# Side-chain replacements in a minibinder for a Hint domain protein

The target is a Hedgehog/Intein (Hint) domain-containing protein from Bacillota, or possibly one domain of it.

Target sequence: MDYTDGFFQEIMFQNGNVLRIDNALIEEVYKTNQRTGYVLISYGIEDRTNRINNDFLRLNVGKDTIIMNQFGETLCLCDLAEGITVDAEFSSAMTRSIPPQTRAFRIIANTEAPTVMVKTDRVVNTDEENGFLTTGNPYDINDQMIFTISGETIIIDQNYNQISLNEIQPGQLVRVEHAIFQTLSIPPKARLFLFSFFKQGKKGL

Starting minibinder, 76 residues: GLRVVEVALPSGYNLFFIWKDGRVPRVSVIPQEDVGDRPYSEELARRVARRVVRRYPRLSPEDKARLVERRLRRYQ

Predicted structure:
Amino acid sequence: MDYTDGFFQEIMFQNGNVLRIDNALIEEVYKTNQRTGYVLISYGIEDRTNRINNDFLRLNVGKDTIIMNQFGETLCLCDLAEGITVDAEFSSAMTRSIPPQTRAFRIIANTEAPTVMVKTDRVVNTDEENGFLTTGNPYDINDQMIFTISGETIIIDQNYNQISLNEIQPGQLVRVEHAIFQTLSIPPKARLFLFSFFKQGKKGL
Amino acid sequence: GLRVVEVALPSGYNLFFIWKDGRVPRVSVIPQEDVGDRPYSEELARRVARRVVRRYPRLSPEDKARLVERRLRRYQ
């Protein structure tokens, strides 16, 4: 059974002489100037035997290569870095070198800031009817935050059991992962992704 | 049901993989207790872990953790 079936990073035929890879990893960026050079990418399957079965491809970047972020904003080669994931479209005409080289037509890079905010705080109250959790200073509304509960929210106790809002008491020390976006209200509101009671990880497993 | 797997990294962080409704787990990063110095930040570890989960969702938690640790060594 292929563990990566359905999520395999593979080169896909797109249009005649154009190939595409999604979610490839930048291993190296070389710049001859701000807009030209190459990007070395890796893709493939990492198996359970500790082997990473990556293939590599050098994408040559010219002045006609379209580079953008995940939001469609124009980037230059100077904005790309090792460790960024990209979707790429490139020529099927490849050199026979190791790694193969080809011309990049388009590169879409994930250059985003942190995906979530993480906070340790004390519970002020909960509102099960409306799906709210408030944390912060119970005596200062300007030092509070409201978290909204949705179907994406996971609420767990110290033993990783799902619990409901009514099992959370004021004053408890908790850890939350929440959306970066916050409303401009006082207190601000943000979507809650993960709640747990505060703990530190145990060493040495 | 909710499935959770915790894997300790040598670098002073634990990875928590959480499956709620599908094959692709959510991953959380928690610092280990009693570790004073870590070779990279929690934010970097979280970013790398999330990319590994997204790119290789079917790897076992242990294989994901090994890959995360290998990639994080690049920042030491």
């Amino acid at each position: 059974m292929d563990y990566t079936d359905g999520f395999f990073q593979e080169i896909m035929f797109q249009n005649g002489n154009v190939l595409r890879i999604d979610n490839a990893l930048i291993e190296e960026v070389y710049k001859t100037n701000q807009r030209t050079g190459y990007v070395l990418i890796s893709y493939g399957i990492e198996d359970r035997t500790n082997r990473i079965n990556n293939d590599f491809l050098r994408l040559n970047v010219g002045k006609d290569t379209i580079i953008m972020n995940q939001f469609g904003e124009t980037l230059c080669l100077c904005d790309l870095a090792e460790g960024i994931t990209v979707d790429a479209e490139f020529s099927s005409a490849m050199t026979r070198s190791i790694p193969p080289q080809t011309r990049a037509f388009r590169i879409i890079a994930n250059t985003e800031a942190p995906t979530v905010m993480v906070k340790t705080d004390r519970v002020v109250n909960t509102d099960e009817e409306n799906g709210f959790l408030t944390t912060g200073n119970p005596y200062d509304i300007n030092d509070q935050m409201i978290f909204t509960i949705s179907g994406e929210t996971i609420i767990i106790d110290q033993n990783y059991n799902q619990i409901s809002l009514n099992e959370i008491q004021p004053g408890q020390l908790v850890r939350v992962e929440h959306a970066i976006f916050q409303t401009l209200s006082i207190p601000p509101k943000a979507r809650l992704f993960l709640f747990s009671f505060f703990k530190q990880g145990k060493k040495g497993l | 049901g909710l499935r959770v797997v915790e894997v300790a990294l040598p670098s002073g962080y634990n990875l928590f993989f959480i499956w709620k409704d599908g094959r692709v787990p959510r991953v959380s990063v928690i610092p280990q207790e009693d570790v004073g110095d870590r070779p990279y930040s929690e934010e970097l570890a979280r970013r790398v872990a999330r990319r590994v989960v997204r790119r290789y969702p079917r790897l076992s938690p242990e294989d994901k953790a090994r890959l995360v640790e290998r990639r994080l060594r690049r920042y030491q």

The site on the target combines strands bearing hydrophobic I154, F193 and L194 and charged R175 and E177, a loop carrying Y160, and the tail from K199 to L205. All structures and binding effects here are a model's plausible estimates, and none has been measured.

Each variant is built from, and compared with, the best design so far, called the working design. Replacement positions always refer to the binder.

## R to E at position 54

Binder R54, in the first helix, hydrogen-bonds to target T85. In terms of predicted binding, glutamate makes the binder far inferior to the working design, so arginine stays. The variant cannot be placed reliably on the target. The charge reversal may be responsible, but there are no trustworthy contacts to confirm it.

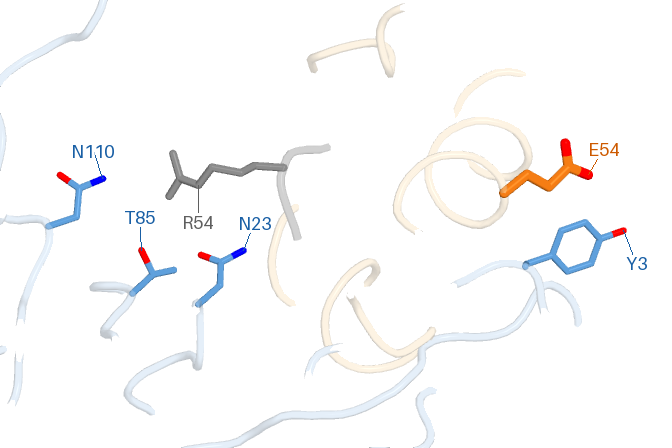
R to E at position 54, overlaid on the earlier pose, with the old side chain gray, the new one orange and target Y3, N23, T85 and N110 blue. Each close-up shows one of several predicted models, with close polar atoms joined by dashes; the text follows the consensus of the predictions, so the two can differ.

## F to L at position 16

In the second strand, binder F16 rests against target Y160. The leucine variant is expected to bind more strongly and becomes the working design. Leucine keeps that contact, and binder E6 now also packs against the tyrosine, although binder R26 loses hydrogen bonds to the target backbone. A smaller side chain may let its neighbors settle closer.

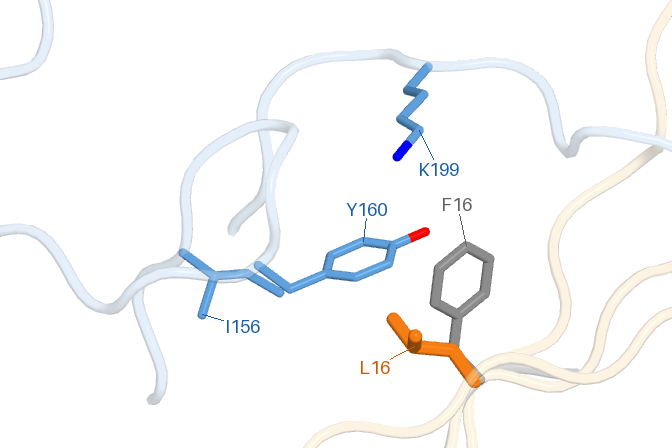
F to L at position 16, with target I156, Y160 and K199.

## K to R at position 20

Binder K20, in a loop, touches target I154 and hydrogen-bonds to the backbone of G151. Arginine is modeled here and appears to leave binding unaffected, so lysine stays. It adds hydrogen bonds to the backbone of target E152 and T153, which may only repay the cost of displacing water.

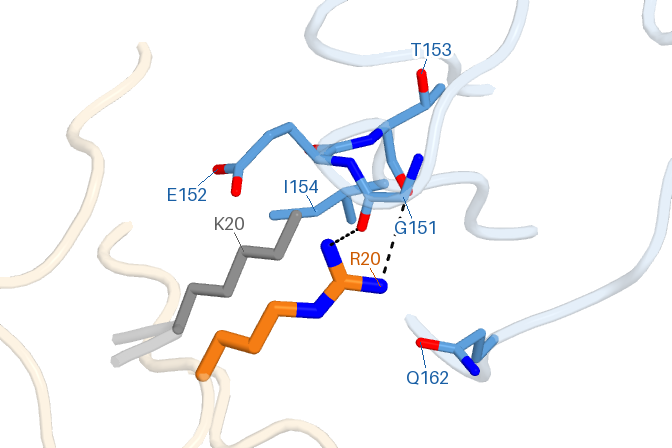
K to R at position 20, with target G151, E152, T153 and I154.

## R to Y at position 26

Binder R26, in the third strand, forms a salt bridge with target E177 and lies against F193. With tyrosine in place, predicted binding rises, and the replacement is kept. Tyrosine packs against target I154, E177, F193 and L194 and hydrogen-bonds to E177. It probably suits this mixed surface because its ring covers hydrophobic groups while its hydroxyl serves the carboxylate.

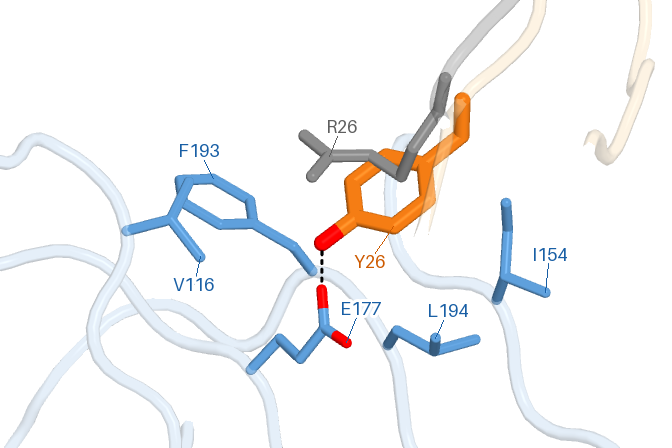
R to Y at position 26, with target I154, E177, F193 and L194.

## A to E at position 8 and R to Q at position 50

Binder A8, in the first strand, touches target L205, while binder R50, in the first helix, contacts target V116 and hydrogen-bonds to T115. The pair is predicted to make a superior binder, and both join the working design.

In a shifted pose, glutamate lies along target K203 and hydrogen-bonds to the backbone of G204, while glutamine only grazes target P114 and V116. An acid may suit the lysine-rich tail, but neither replacement can be credited alone.

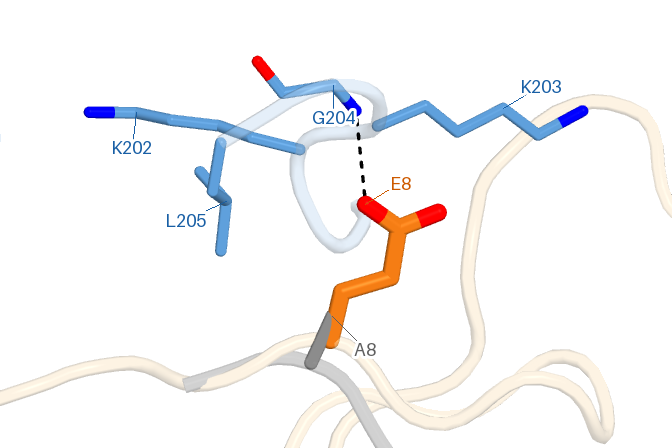
A to E at position 8, with target K202, K203, G204 and L205.

## V to D at position 29 and R to N at position 46

The backbone of binder V29, in the third strand, hydrogen-bonds to target R175. Binder R46, in the first helix, sits near that same positive charge and leans on target V116. This variant is expected to bind far more weakly and is dropped.

The binder moves, and aspartate forms a salt bridge with target R175 but also approaches E177, while asparagine makes little contact. Repulsion between the acids, lost packing or both could outweigh the new bridge.

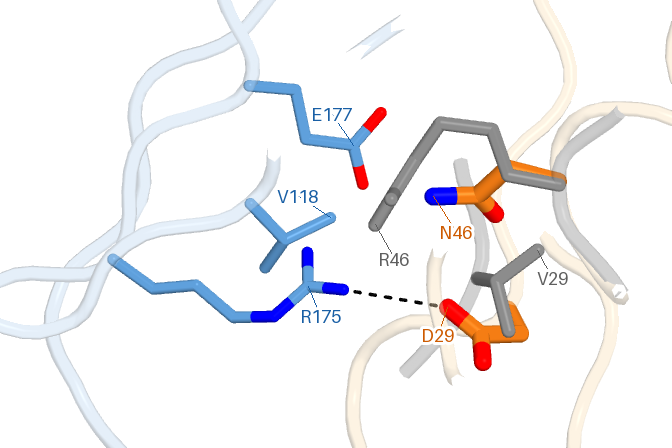
V to D at position 29 and R to N at position 46, with target V118, R175 and E177.

## R to V at position 46

Binder R46, against target V116 and near R175, now changes alone. Modeled valine appears to impair binding, so arginine stays. The pose shifts and valine finds no lasting contact, suggesting that arginine's reach is worth more than relief from a nearby like charge.

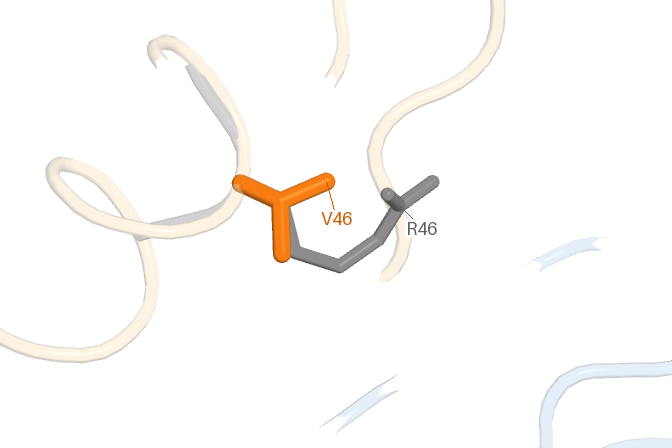
R to V at position 46, with no target residue close enough to draw.

## E to Y at position 42 and Y to I at position 56

Binder E42, in the first helix, forms a salt bridge with target R175, while binder Y56, in a loop, has no stable target partner. With both replacements in place, computed binding falls sharply, and neither is kept.

The binder repositions, with the new tyrosine against target V118 and isoleucine just brushing target F7. Losing the salt bridge is a plausible cause, though the second replacement may contribute.

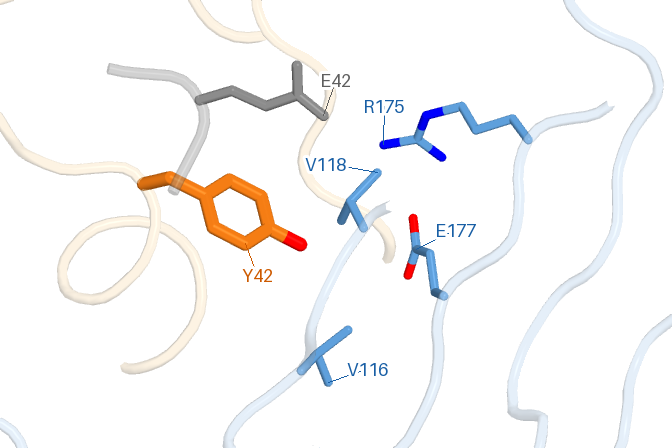
E to Y at position 42, with target V116, V118, R175 and E177.

## L to V at position 16

Binder L16 contacts target Y160. Valine is predicted to leave the binder on par with the working design, which retains leucine. Valine touches the same ring, so either compact hydrophobic side chain seems sufficient.

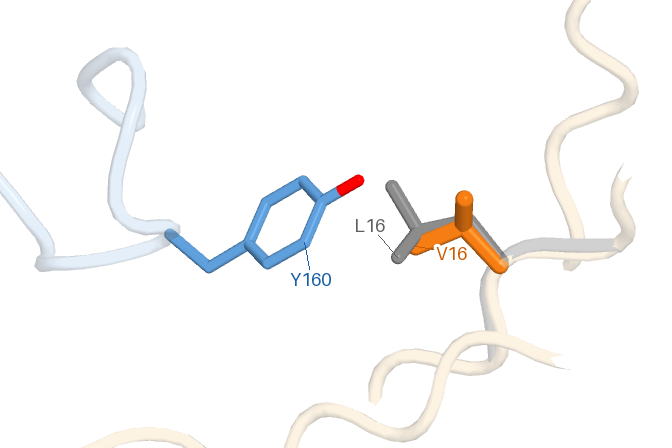
L to V at position 16, with target Y160.

## Y to N at position 26

Binder Y26 covers target I154, F193 and L194 and hydrogen-bonds to E177. The asparagine variant is expected to bind far more weakly and is set aside. The pose changes and asparagine scarcely reaches target I154, probably being too short and polar to cover the patch.

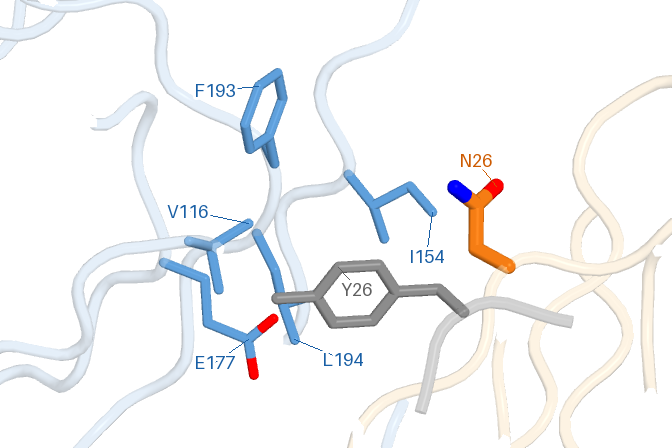
Y to N at position 26, with target I154, E177, F193 and L194.

## Y to M at position 26

Binder Y26 engages both the target's hydrophobic patch and its E177. Methionine, as modeled, appears to weaken binding, so tyrosine stays. Packing on target I154, F193 and L194 survives, but contact with E177 disappears, suggesting that hydrophobic coverage does only part of the job.

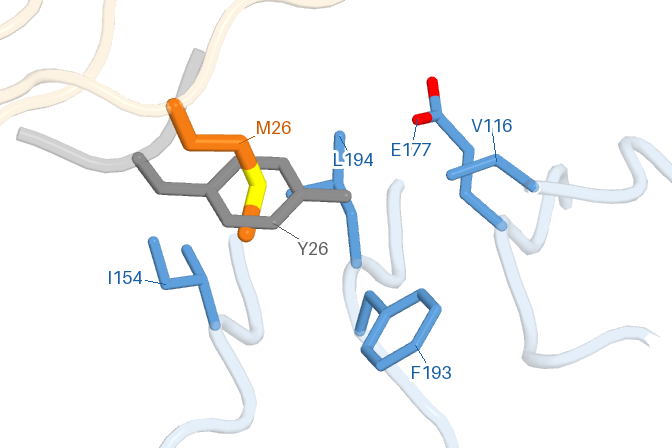
Y to M at position 26, with target I154, E177, F193 and L194.

## E to S at position 8

Binder E8 contacts target K203 and the backbone of G204. With serine in place, predicted binding stays level, and glutamate is retained. Serine hydrogen-bonds to the backbone of target K202, G204 and L205, while binder N14 and E33 lose some tail contact. A negative charge therefore seems dispensable here.

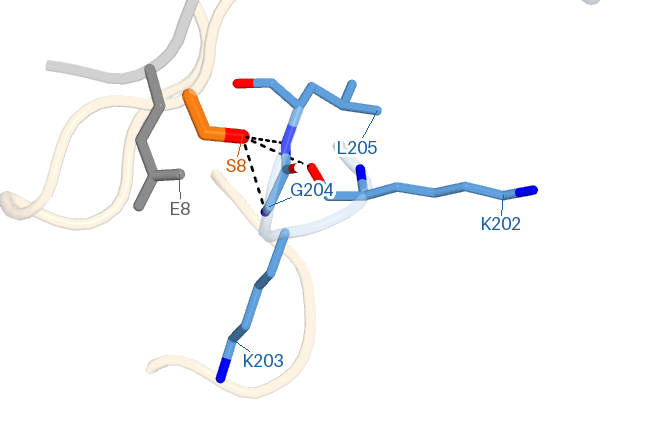
E to S at position 8, with target K202, K203, G204 and L205.

## Y to H at position 26 and D to E at position 34

Binder Y26 spans the hydrophobic patch, and binder D34, in a loop, hydrogen-bonds through its backbone to target K203. The pair is predicted to make an inferior binder and is not carried forward.

Glutamate preserves the backbone bond. Histidine still bonds to target E177 and touches I154 and L194, but misses F193. Its smaller ring may explain the decline, though the two effects are not separated.

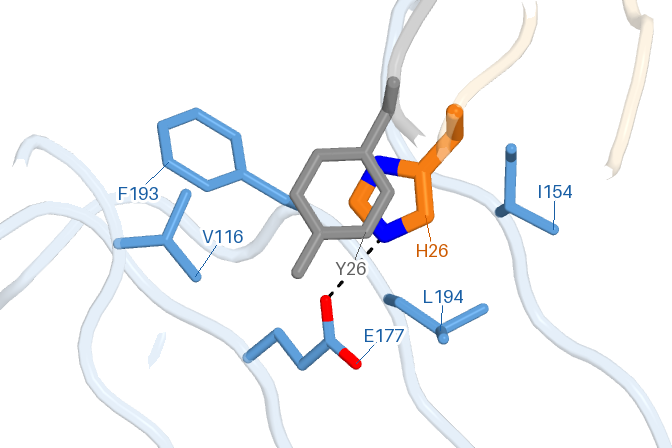
Y to H at position 26, with target I154, E177, F193 and L194.

## V to S at position 7

Binder V7, in the first strand, only skims target L205. The serine variant is expected to bind on par with the working design, which keeps valine. Serine's contact is equally faint, so this side chain probably contributes little to the interface.

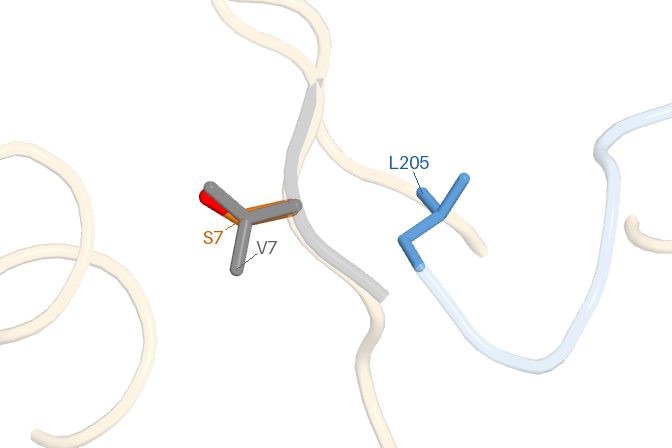
V to S at position 7, with target L205.

## Y to L at position 26

Binder Y26 meets target I154, E177, F193 and L194. Modeled leucine appears to impair binding and is not adopted. In an altered pose, it packs only against target L194, likely lacking both tyrosine's reach and its polar tip.

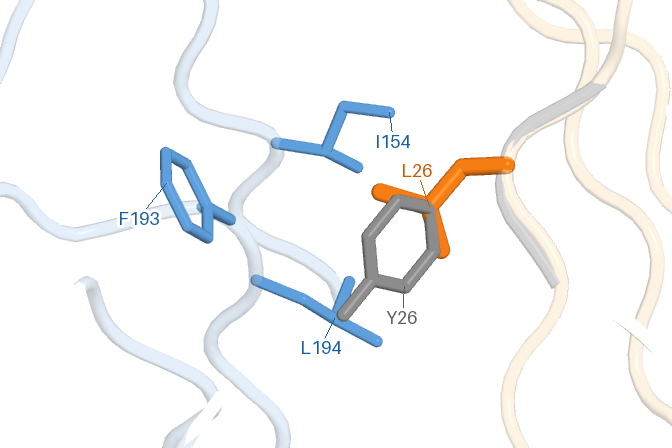
Y to L at position 26, with target I154, F193 and L194.

## P to T at position 31 and Q to Y at position 32

Binder P31 ends the third strand with a backbone-to-backbone hydrogen bond to target G201, and binder Q32 touches target K203. With both replaced, predicted binding falls, so the originals stay.

Threonine has no persistent contact, while tyrosine hydrogen-bonds to target Y160 and packs against K199, G201 and K202. The pose shifts, and binder E6 and E8 lose contacts. Disturbing the existing hold on the tail may cost more than the new contacts return.

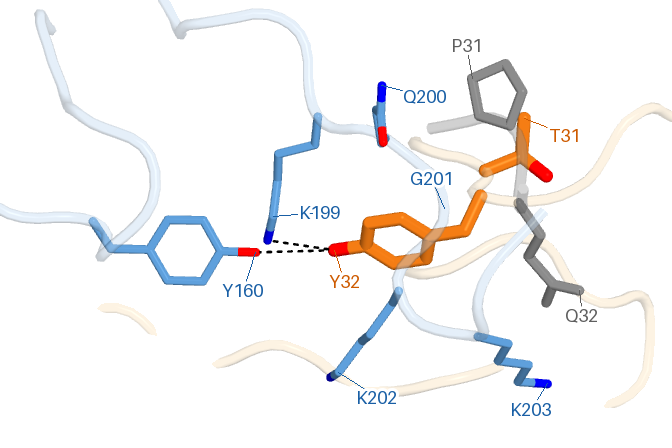
P to T at position 31 and Q to Y at position 32, with target Y160 and K199 through K203.

## P to A at position 61

Binder P61, in the second helix, makes no consistent target contact. Alanine is predicted to give a comparable binder, and proline remains. Alanine does not engage the target either, which probably explains the indifference despite new contacts from binder R55 and R58.

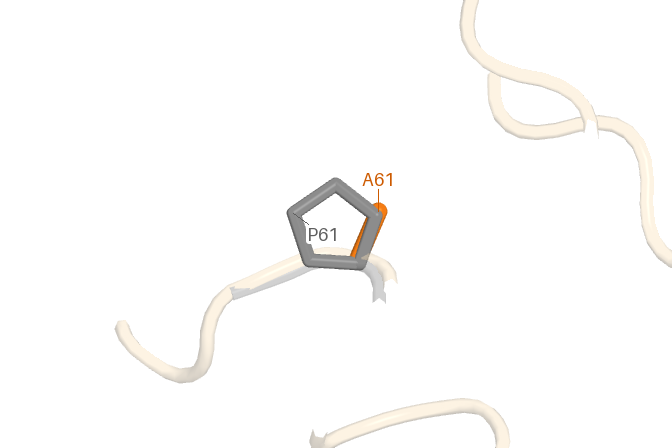
P to A at position 61, with no target residue near enough to show.

## The best design

The best design overall carries F to L at position 16, R to Y at position 26, A to E at position 8 and R to Q at position 50. Its interface is confidently modeled, and it is predicted to bind far better than the start.

Its sequence: GLRVVEVELPSGYNLLFIWKDGRVPYVSVIPQEDVGDRPYSEELARRVAQRVVRRYPRLSPEDKARLVERRLRRYQ

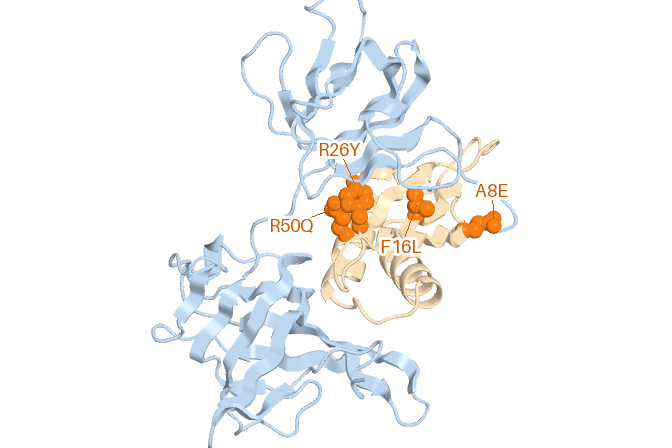
The whole complex, with the target pale blue, the binder pale orange and side chains that differ from the start as orange spheres.

## What this target wants from a binder

The predictions favor tyrosine at binder position 26, covering target I154, F193 and L194 while hydrogen-bonding to E177. They favor compact leucine or valine at position 16, against target Y160. At position 8, either glutamate or serine can bond to the tail's backbone, and the binder's backbone at positions 31, 33 and 34 also holds that tail.

The first helix appears to need a long side chain at position 46, such as arginine reaching target V116, and probably an acid at position 42 facing target R175.

The predictions argue against shorter or purely hydrophobic side chains at position 26 and, at least in the starting design, glutamate at position 54. Less certainly, because the evidence comes from paired replacements, they disfavor an acid at position 29 beside target E177 and remodeling positions 31 and 32.